# A helical minibinder against a DUF4911 protein

How can a helix recognize a surface that is partly aromatic, partly acidic and partly exposed backbone? This site on a bacterial DUF4911 domain-containing protein poses that problem. Rings offer nonpolar contact, carboxylates attract positive charge, and backbone groups need well-aimed hydrogen bonds, all within a small area.

The target sequence is: MIHSPPSTSGNHLECLTRKVFRVDRRDIAYFRFTLESYAGMAMVTTLDPGPALVAVLIAPGCEDTVLEVVEALRQEEGLAIDAEKEIHNINKLL

The starting binder, a 94-residue minibinder, is: MSKKEEFEKLLFELLKIAEKYKDMSGREKRRIKLMYRVQKKRAKTKEQIILAIKNVIKFLNALVKEYEGKEPNEDLRKLLKIAKKFLKELEEEQ

A model of the two together, with the target as the first chain:
């Protein structure tokens, strides 16, 4: 998937949002499976399998929904997930 | 009935299966409820509905295999057949 034309919308020049989470290594596969089961919403990449840092690349307009899914995994399923607050400001691009 | 309404009915049938059977794990019931909420919000256009039903079909295939030989399996198989027919109809309406 080299190119999907980004939609030009509103006053914001955002195509994709990237967020980093710390996810327990035992839960990475389930975290990824769950988020990627919603086509066109998010892609998950493991950054570091040791402490289990994962990046979630979020499609435009899907941030609230992705965060809702992540919170459901944390609260309802008991996955150990923490957001890496200091990283996501720099990662507006891949 | 509109294609959106047909899709929402299919999601509701999956939710009914989740609530009907004690054999279905609490994790699977929560995953189904989450899928219901997310896909209902996201599936607004025909293109989005096609993506959503493909995701539901993939999910149903996994459930059919997971519950092979158990009470929910027959209902899951019937719903999977309905979902595949719905996708075929959507794709033929170009």
């Amino acid at each position: 998937m080299i190119h999907s034309p980004p939609s030009t919308s509103g006053n914001h020049l955002e195509c994709l949002t990237r967020k980093v989470f710390r996810v327990d290594r035992r839960d990475i596969a389930y975290f990824r499976f769950t988020l990627e089961s919603y086509a066109g919403m998010a892609m998950v990449t493991t950054l570091d399998p040791g402490p289990a840092l994962v990046a979630v690349l979020i499609a435009p307009g899907c941030e609230d929904t992705v965060l809702e899914v992540v919170e459901a995994l944390r609260q309802e399923e008991g996955l150990a997930i923490d957001a890496e607050k200091e990283i996501h400001n720099i990662n507006k691009l891949l | 009935m509109s294609k959106k309404e047909e899709f929402e009915k299919l999601l509701f049938e999956l939710l009914k299966i989740a609530e009907k059977y004690k054999d279905m794990s609490g994790r699977e019931k929560r995953r189904i409820k989450l899928m219901y909420r997310v896909q209902k919000k996201r599936a607004k256009t025909k293109e989005q509905i096609i993506l959503a039903i493909k995701n539901v079909i993939k999910f149903l295939n996994a459930l059919v295999k997971e519950y092979e030989g158990k009470e929910p399996n027959e209902d899951l198989r019937k719903l999977l057949k309905i979902a595949k027919k719905f996708l075929k109809e959507l794709e033929e309406e170009q």

The binder meets the target mainly through its second helix, with help from its third. Each candidate is made from the current lead and compared with it. All structures and outcomes here are a model's predictions, plausible but untested by experiment.

## Along the second helix

The first candidate carries R to I at position 31, where the binder's arginine lies against target Y30 and F33. Predicted binding is diminished by the edit. The model finds no reliable placement for the complex. Isoleucine is nonpolar, but its branched shape and lack of a polar group may suit these rings poorly.

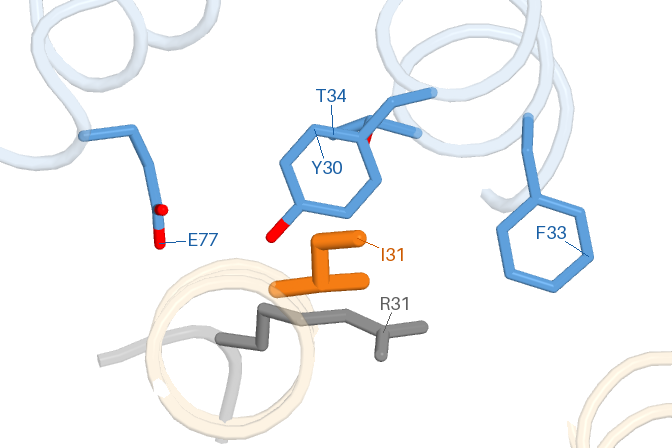
R to I at position 31 beside target Y30, F33, T34 and E77, with the old side chain gray, the new one orange and target residues blue. Dashes in these pictures mark polar contacts in a single prediction; the text counts only contacts that most of the models share.

Binder K41 forms a salt bridge with target E68. With K to R at position 41 in place, the binder is predicted to underperform the current lead, and its position on the target becomes uncertain. The charge is preserved, so the larger, flatter head of arginine may be the difficulty.

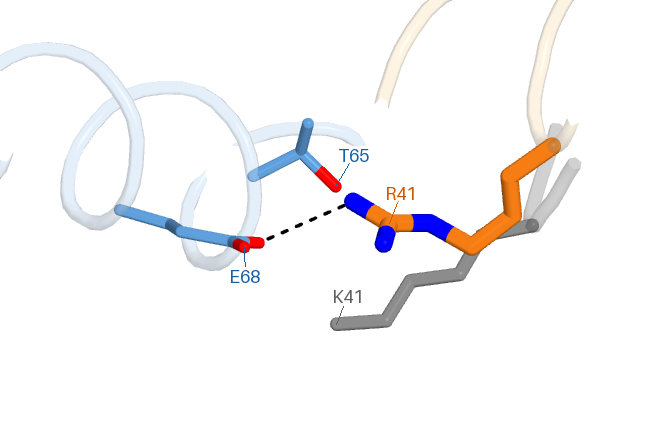
K to R at position 41, with target T65 and E68.

The next edit is L to H at position 34, replacing a leucine that rests on target A72. In the model, this candidate behaves as a compromised binder, with no dependable docking. A polar ring is probably a poor partner for alanine's methyl group, which cannot repay the cost of shedding water.

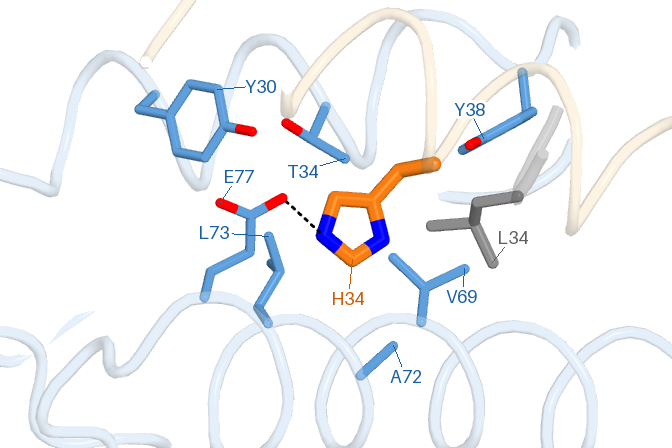
L to H at position 34, with target residues including Y38, V69, A72 and L73.

For V to L at position 38, the outgoing valine touches target Y38 and T65. The predicted result is a regression from the current lead, and no clear binding mode emerges. Both residues are hydrophobic, which points to shape: leucine branches one carbon farther from the backbone than valine does.

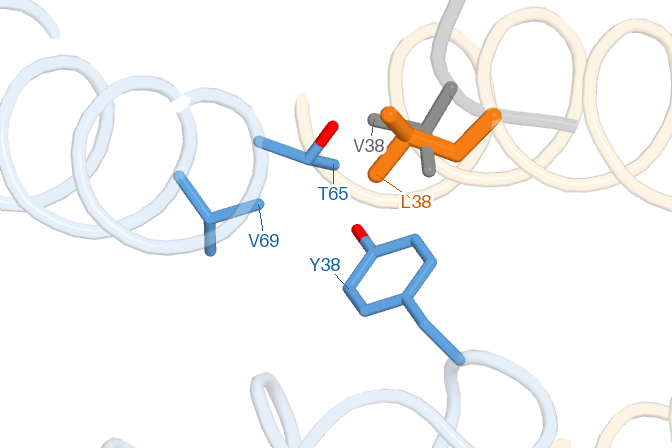
V to L at position 38, with target Y38, T65 and V69.

## The acidic patch and the target loop

One candidate combines R to H at position 27 with K to N at position 41. Binder R27 contacts target Y30 and pairs with E77, while binder K41 pairs with target E68. Set against the current lead, its computed binding is inferior, and the arrangement of the complex is unresolved. Losing positive charge opposite the glutamates is a plausible cause, though the edits cannot be separated.

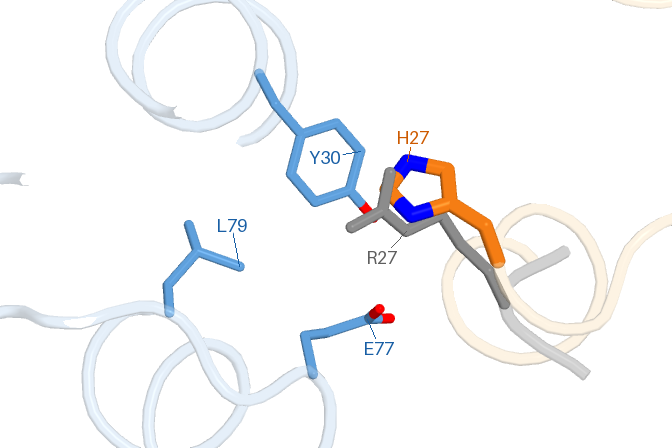
R to H at position 27, with target Y30, E77 and L79.

Here L to M at position 34 is examined together with N to L at position 55. Binder L34 touches target A72; binder N55 touches target Y38 and hydrogen-bonds to the backbone of Y38 and A39. Modelled binding is diminished, without a trustworthy placement. Leucine cannot make the amide's hydrogen bonds, and methionine is more flexible than the leucine it replaces. Either could contribute.

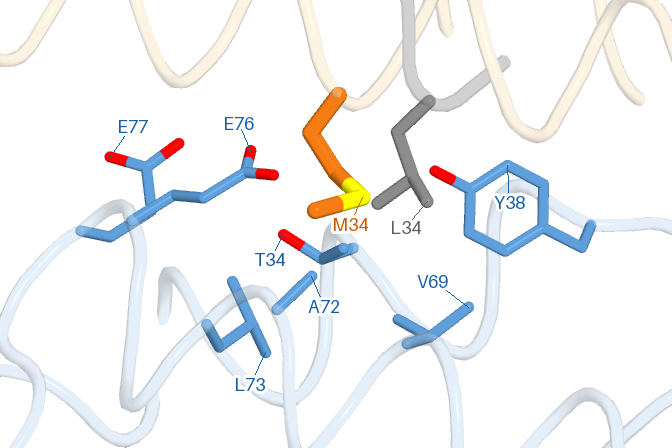
L to M at position 34, with target residues including V69, A72 and L73.

Binder R42 hydrogen-bonds to the backbone of target A39 and lies along M41 and T65. With R to S at position 42, the binder is expected to underperform the current lead. The model cannot settle how it docks. Serine is probably too short to reach the loop or cover its neighbours.

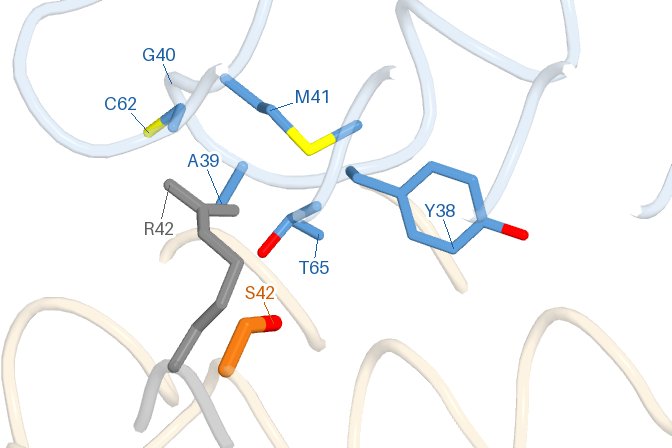
R to S at position 42, with target residues including A39, G40, M41 and T65.

The following candidate pairs K to R at position 41 with R to A at position 42, altering the partners of target E68 and of target A39, M41 and T65. It behaves in prediction as a compromised binder, again of uncertain placement. This agrees with the single edits at both positions, without showing which matters more.

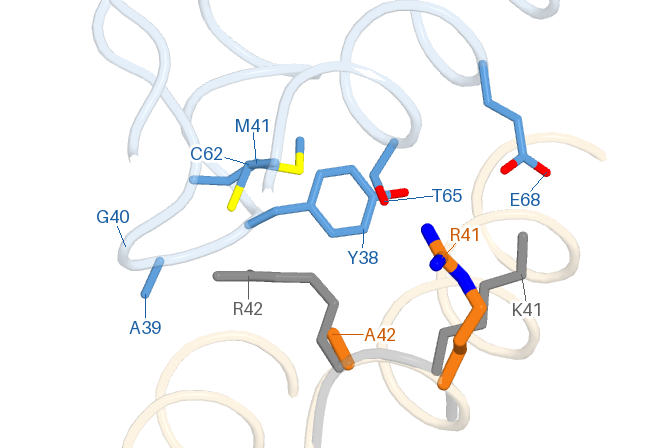
R to A at position 42 and K to R at position 41, laid onto the earlier design's pose, with target residues including A39, M41, T65 and E68.

With R to Q at position 37, the edit falls on an arginine salt-bridged to target E68. The computed outcome is a regression from the current lead, with no well-defined complex. Glutamine can donate hydrogen bonds but has no charge, which this acidic stretch appears to reward.

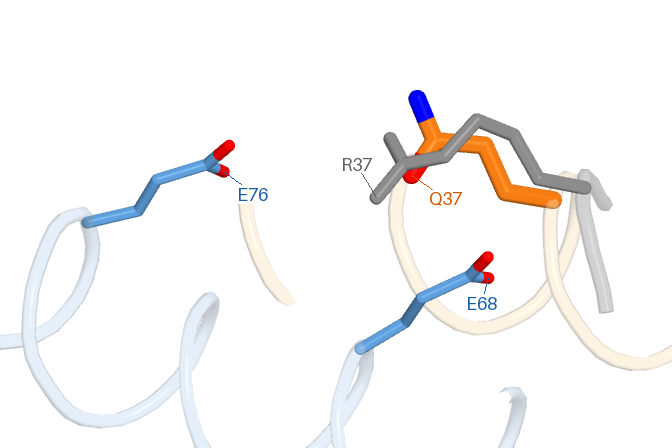
R to Q at position 37, with target E68 and E76.

## The aromatic residues and their neighbours

R to H at position 31 replaces the arginine lying against target Y30 and F33. Set against the current lead, this candidate's predicted binding is far superior, and it becomes the lead. The histidine contacts target F33 and T34. A compact, flat ring with polar nitrogens may fit this aromatic and hydroxyl-bearing patch better than either flexible arginine or aliphatic isoleucine.

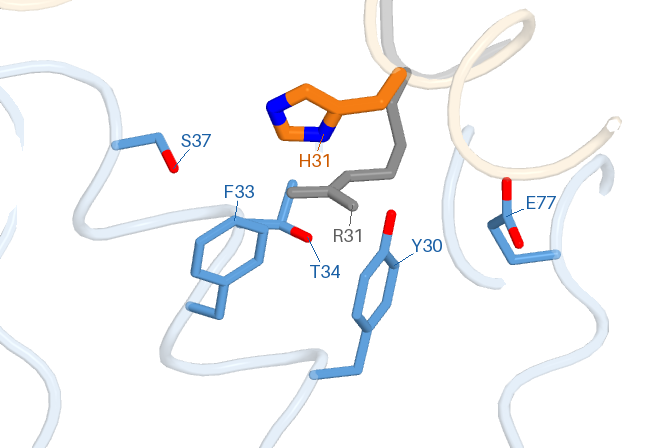
R to H at position 31, with target residues including Y30, F33 and T34.

Here N to Q at position 55 is examined. In the current lead, the asparagine hydrogen-bonds to the backbone of target S37 and touches A39. Predicted binding is enhanced, and the edit is carried forward. Glutamine rests against target S37 and A39, without that hydrogen bond. Its extra methylene may let it settle more comfortably while keeping a polar tip, though the contacts alone do not explain the gain.

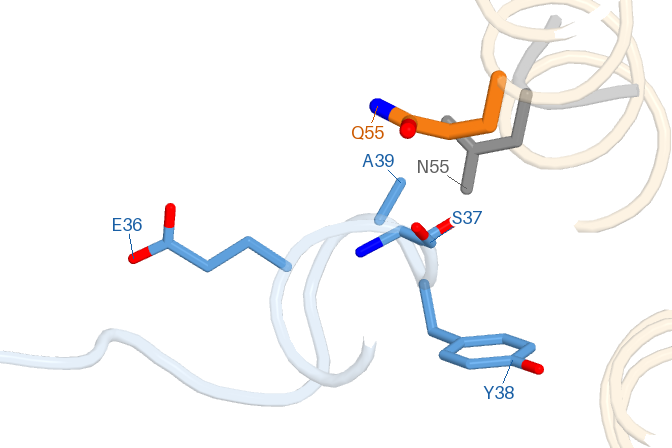
N to Q at position 55, with target E36, S37, Y38 and A39.

Binder Q39 leans on target Y38. With Q to F at position 39 in place, the binder is predicted to underperform the current lead by a wide margin, and a credible docking is lost. Two aromatic rings might seem natural partners, but this spot may need a slimmer, neutral polar side chain.

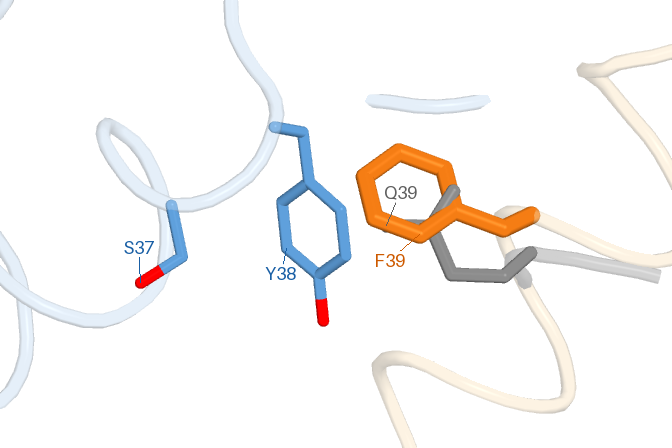
Q to F at position 39, with target S37 and Y38.

The next candidate joins V to I at position 38 with F to V at position 59. Binder V38 now touches target Y38, and binder F59 touches target F33. The pair behaves in the model as an improved binder and becomes the current lead.

Binder I38 reaches target Y38, T65, E68 and V69, while V59 has no lasting target contact. Elsewhere, binder L51 meets target A39, binder Q55 shifts from target A39 to Y38, and binder H31 and R42 release target T34 and T65, respectively. Unlike leucine, isoleucine extends valine while keeping its branch next to the backbone. That may help, but neither edit can be credited alone.

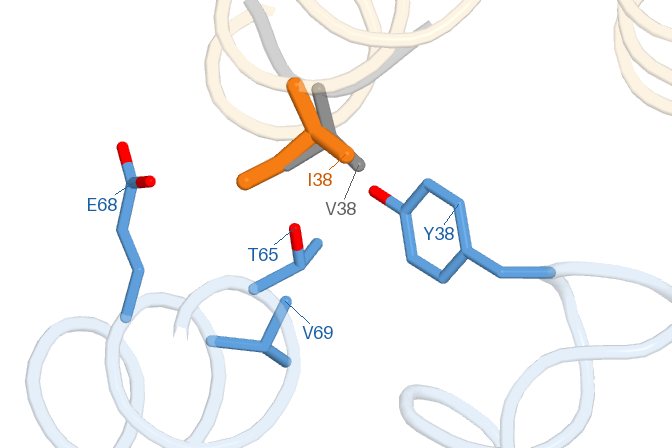
V to I at position 38, with target Y38, T65, E68 and V69.

## Around target Y38 and the third helix

For Q to L at position 55, the outgoing glutamine contacts target S37 and Y38. The prediction is a large regression from the current lead. Leucine touches the same residues, but other contacts rearrange. Binder R27 and R30 gain hydrogen bonds to the backbone of target E77 and E76, respectively, while R30 loses its salt bridge to E77. Binder H31 leaves target F33, and binder M35 loses its backbone hydrogen bond with target Y38. A polar amide here may help keep the whole binder seated.

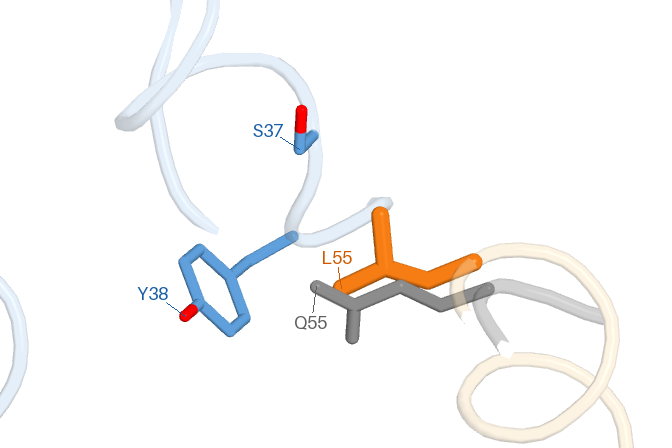
Q to L at position 55, with target S37 and Y38.

M to Y at position 35 alters the residue that makes that backbone hydrogen bond with target Y38. Against the current lead, modelled binding is far inferior. The new tyrosine touches target Y38, but the hydrogen bond disappears. So do binder H31's hydrogen bond to target Y30, binder R27's close packing with target E77 and binder L51's contact with target A39. The bulky ring probably nudges the helix out of position.

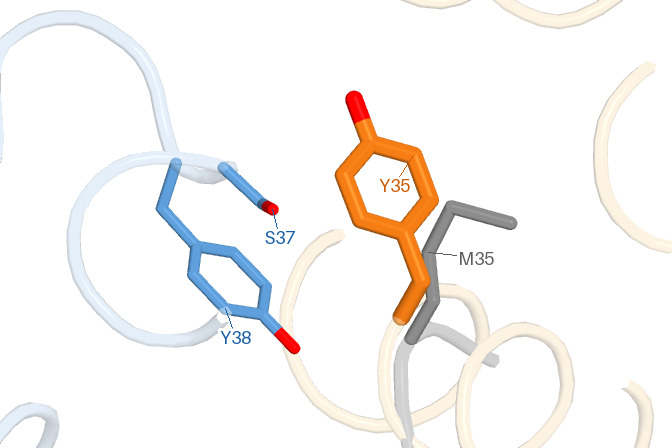
M to Y at position 35, with target S37 and Y38.

Here A to G at position 52 is examined, at a third-helix residue with no persistent target contact. Predicted binding is essentially unaffected, and the current lead stays. Glycine makes no lasting contact either, so the methyl group seems to matter little for recognition.

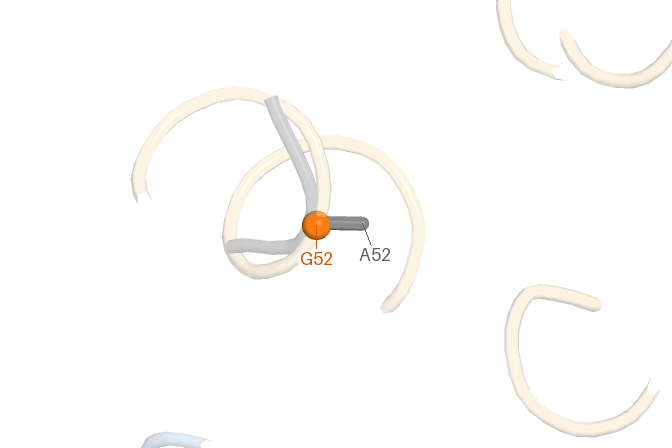
A to G at position 52, with no target residue close enough to be drawn.

With Q to E at position 39, glutamate replaces the glutamine that touches target Y38. The binder is expected to underperform the current lead. Glutamate keeps that contact, but binder Q55 loses its own with target Y38, binder L51 leaves target A39, and binder R30 replaces R27 in packing against target E77. The shape scarcely changes, so negative charge near an acidic target surface is the likely penalty.

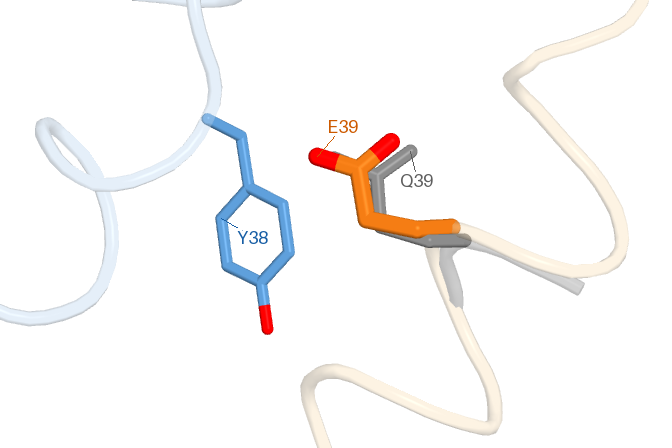
Q to E at position 39, with target Y38.

K to Q at position 44 changes a binder loop residue that makes no sustained target contact. In the model, this candidate behaves as roughly equivalent to the current lead and is not retained. Glutamine also stays clear of the target, suggesting that this charge, unlike those facing the glutamates, contributes little.

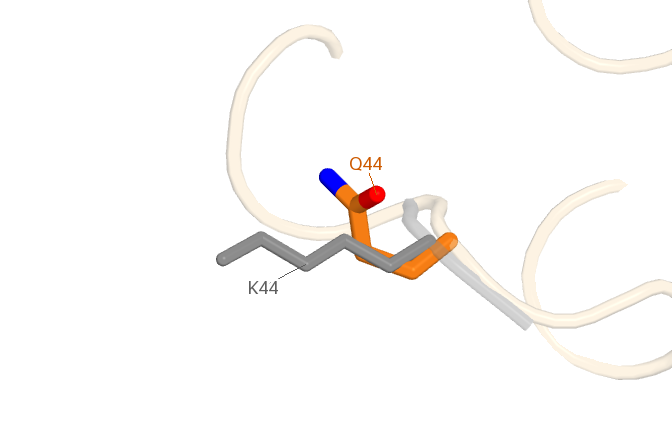
K to Q at position 44, with no target residue close enough to be drawn.

## What the site asks of a binder

The best design carries R to H at position 31, V to I at position 38, N to Q at position 55 and F to V at position 59. It is predicted to bind far better than the starting binder, with a confidently modelled interface.

Its sequence is: MSKKEEFEKLLFELLKIAEKYKDMSGREKRHIKLMYRIQKKRAKTKEQIILAIKQVIKVLNALVKEYEGKEPNEDLRKLLKIAKKFLKELEEEQ

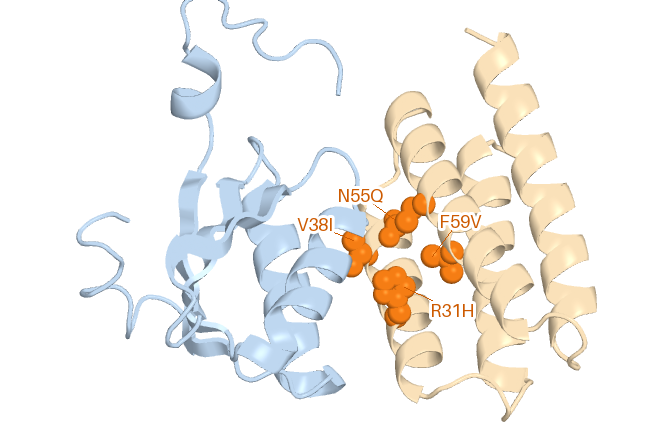
The final complex, with the target pale blue, the binder pale orange and the side chains that differ from the start as orange spheres.

The predictions favor positive charge opposite the target's glutamates. In this design, binder R27 and R30 pair with target E77, binder R37 with target E76, and binder K41 with target E68, where lysine is preferred to arginine.

At the aromatic patch they favor histidine at binder position 31, hydrogen-bonded to target Y30 and resting on F33. The nonpolar centre suits binder L34 over target A72 and a β-branched residue at binder position 38, with isoleucine supported only alongside valine at position 59.

Around target Y38 and its loop, they favor methionine at binder position 35, neutral glutamines at 39 and 55, and a long arginine at 42 reaching the backbone of target A39. Binder positions 44 and 52 tolerate the edits tried.

The predictions argue against aromatic bulk at binder positions 35 and 39, negative charge at 39, a polar ring at 34, shortening 42 and neutralizing 37. They also disfavor isoleucine at 31 and leucine at 38 or 55: on this surface, added hydrophobicity is no substitute for the appropriate shape and polarity.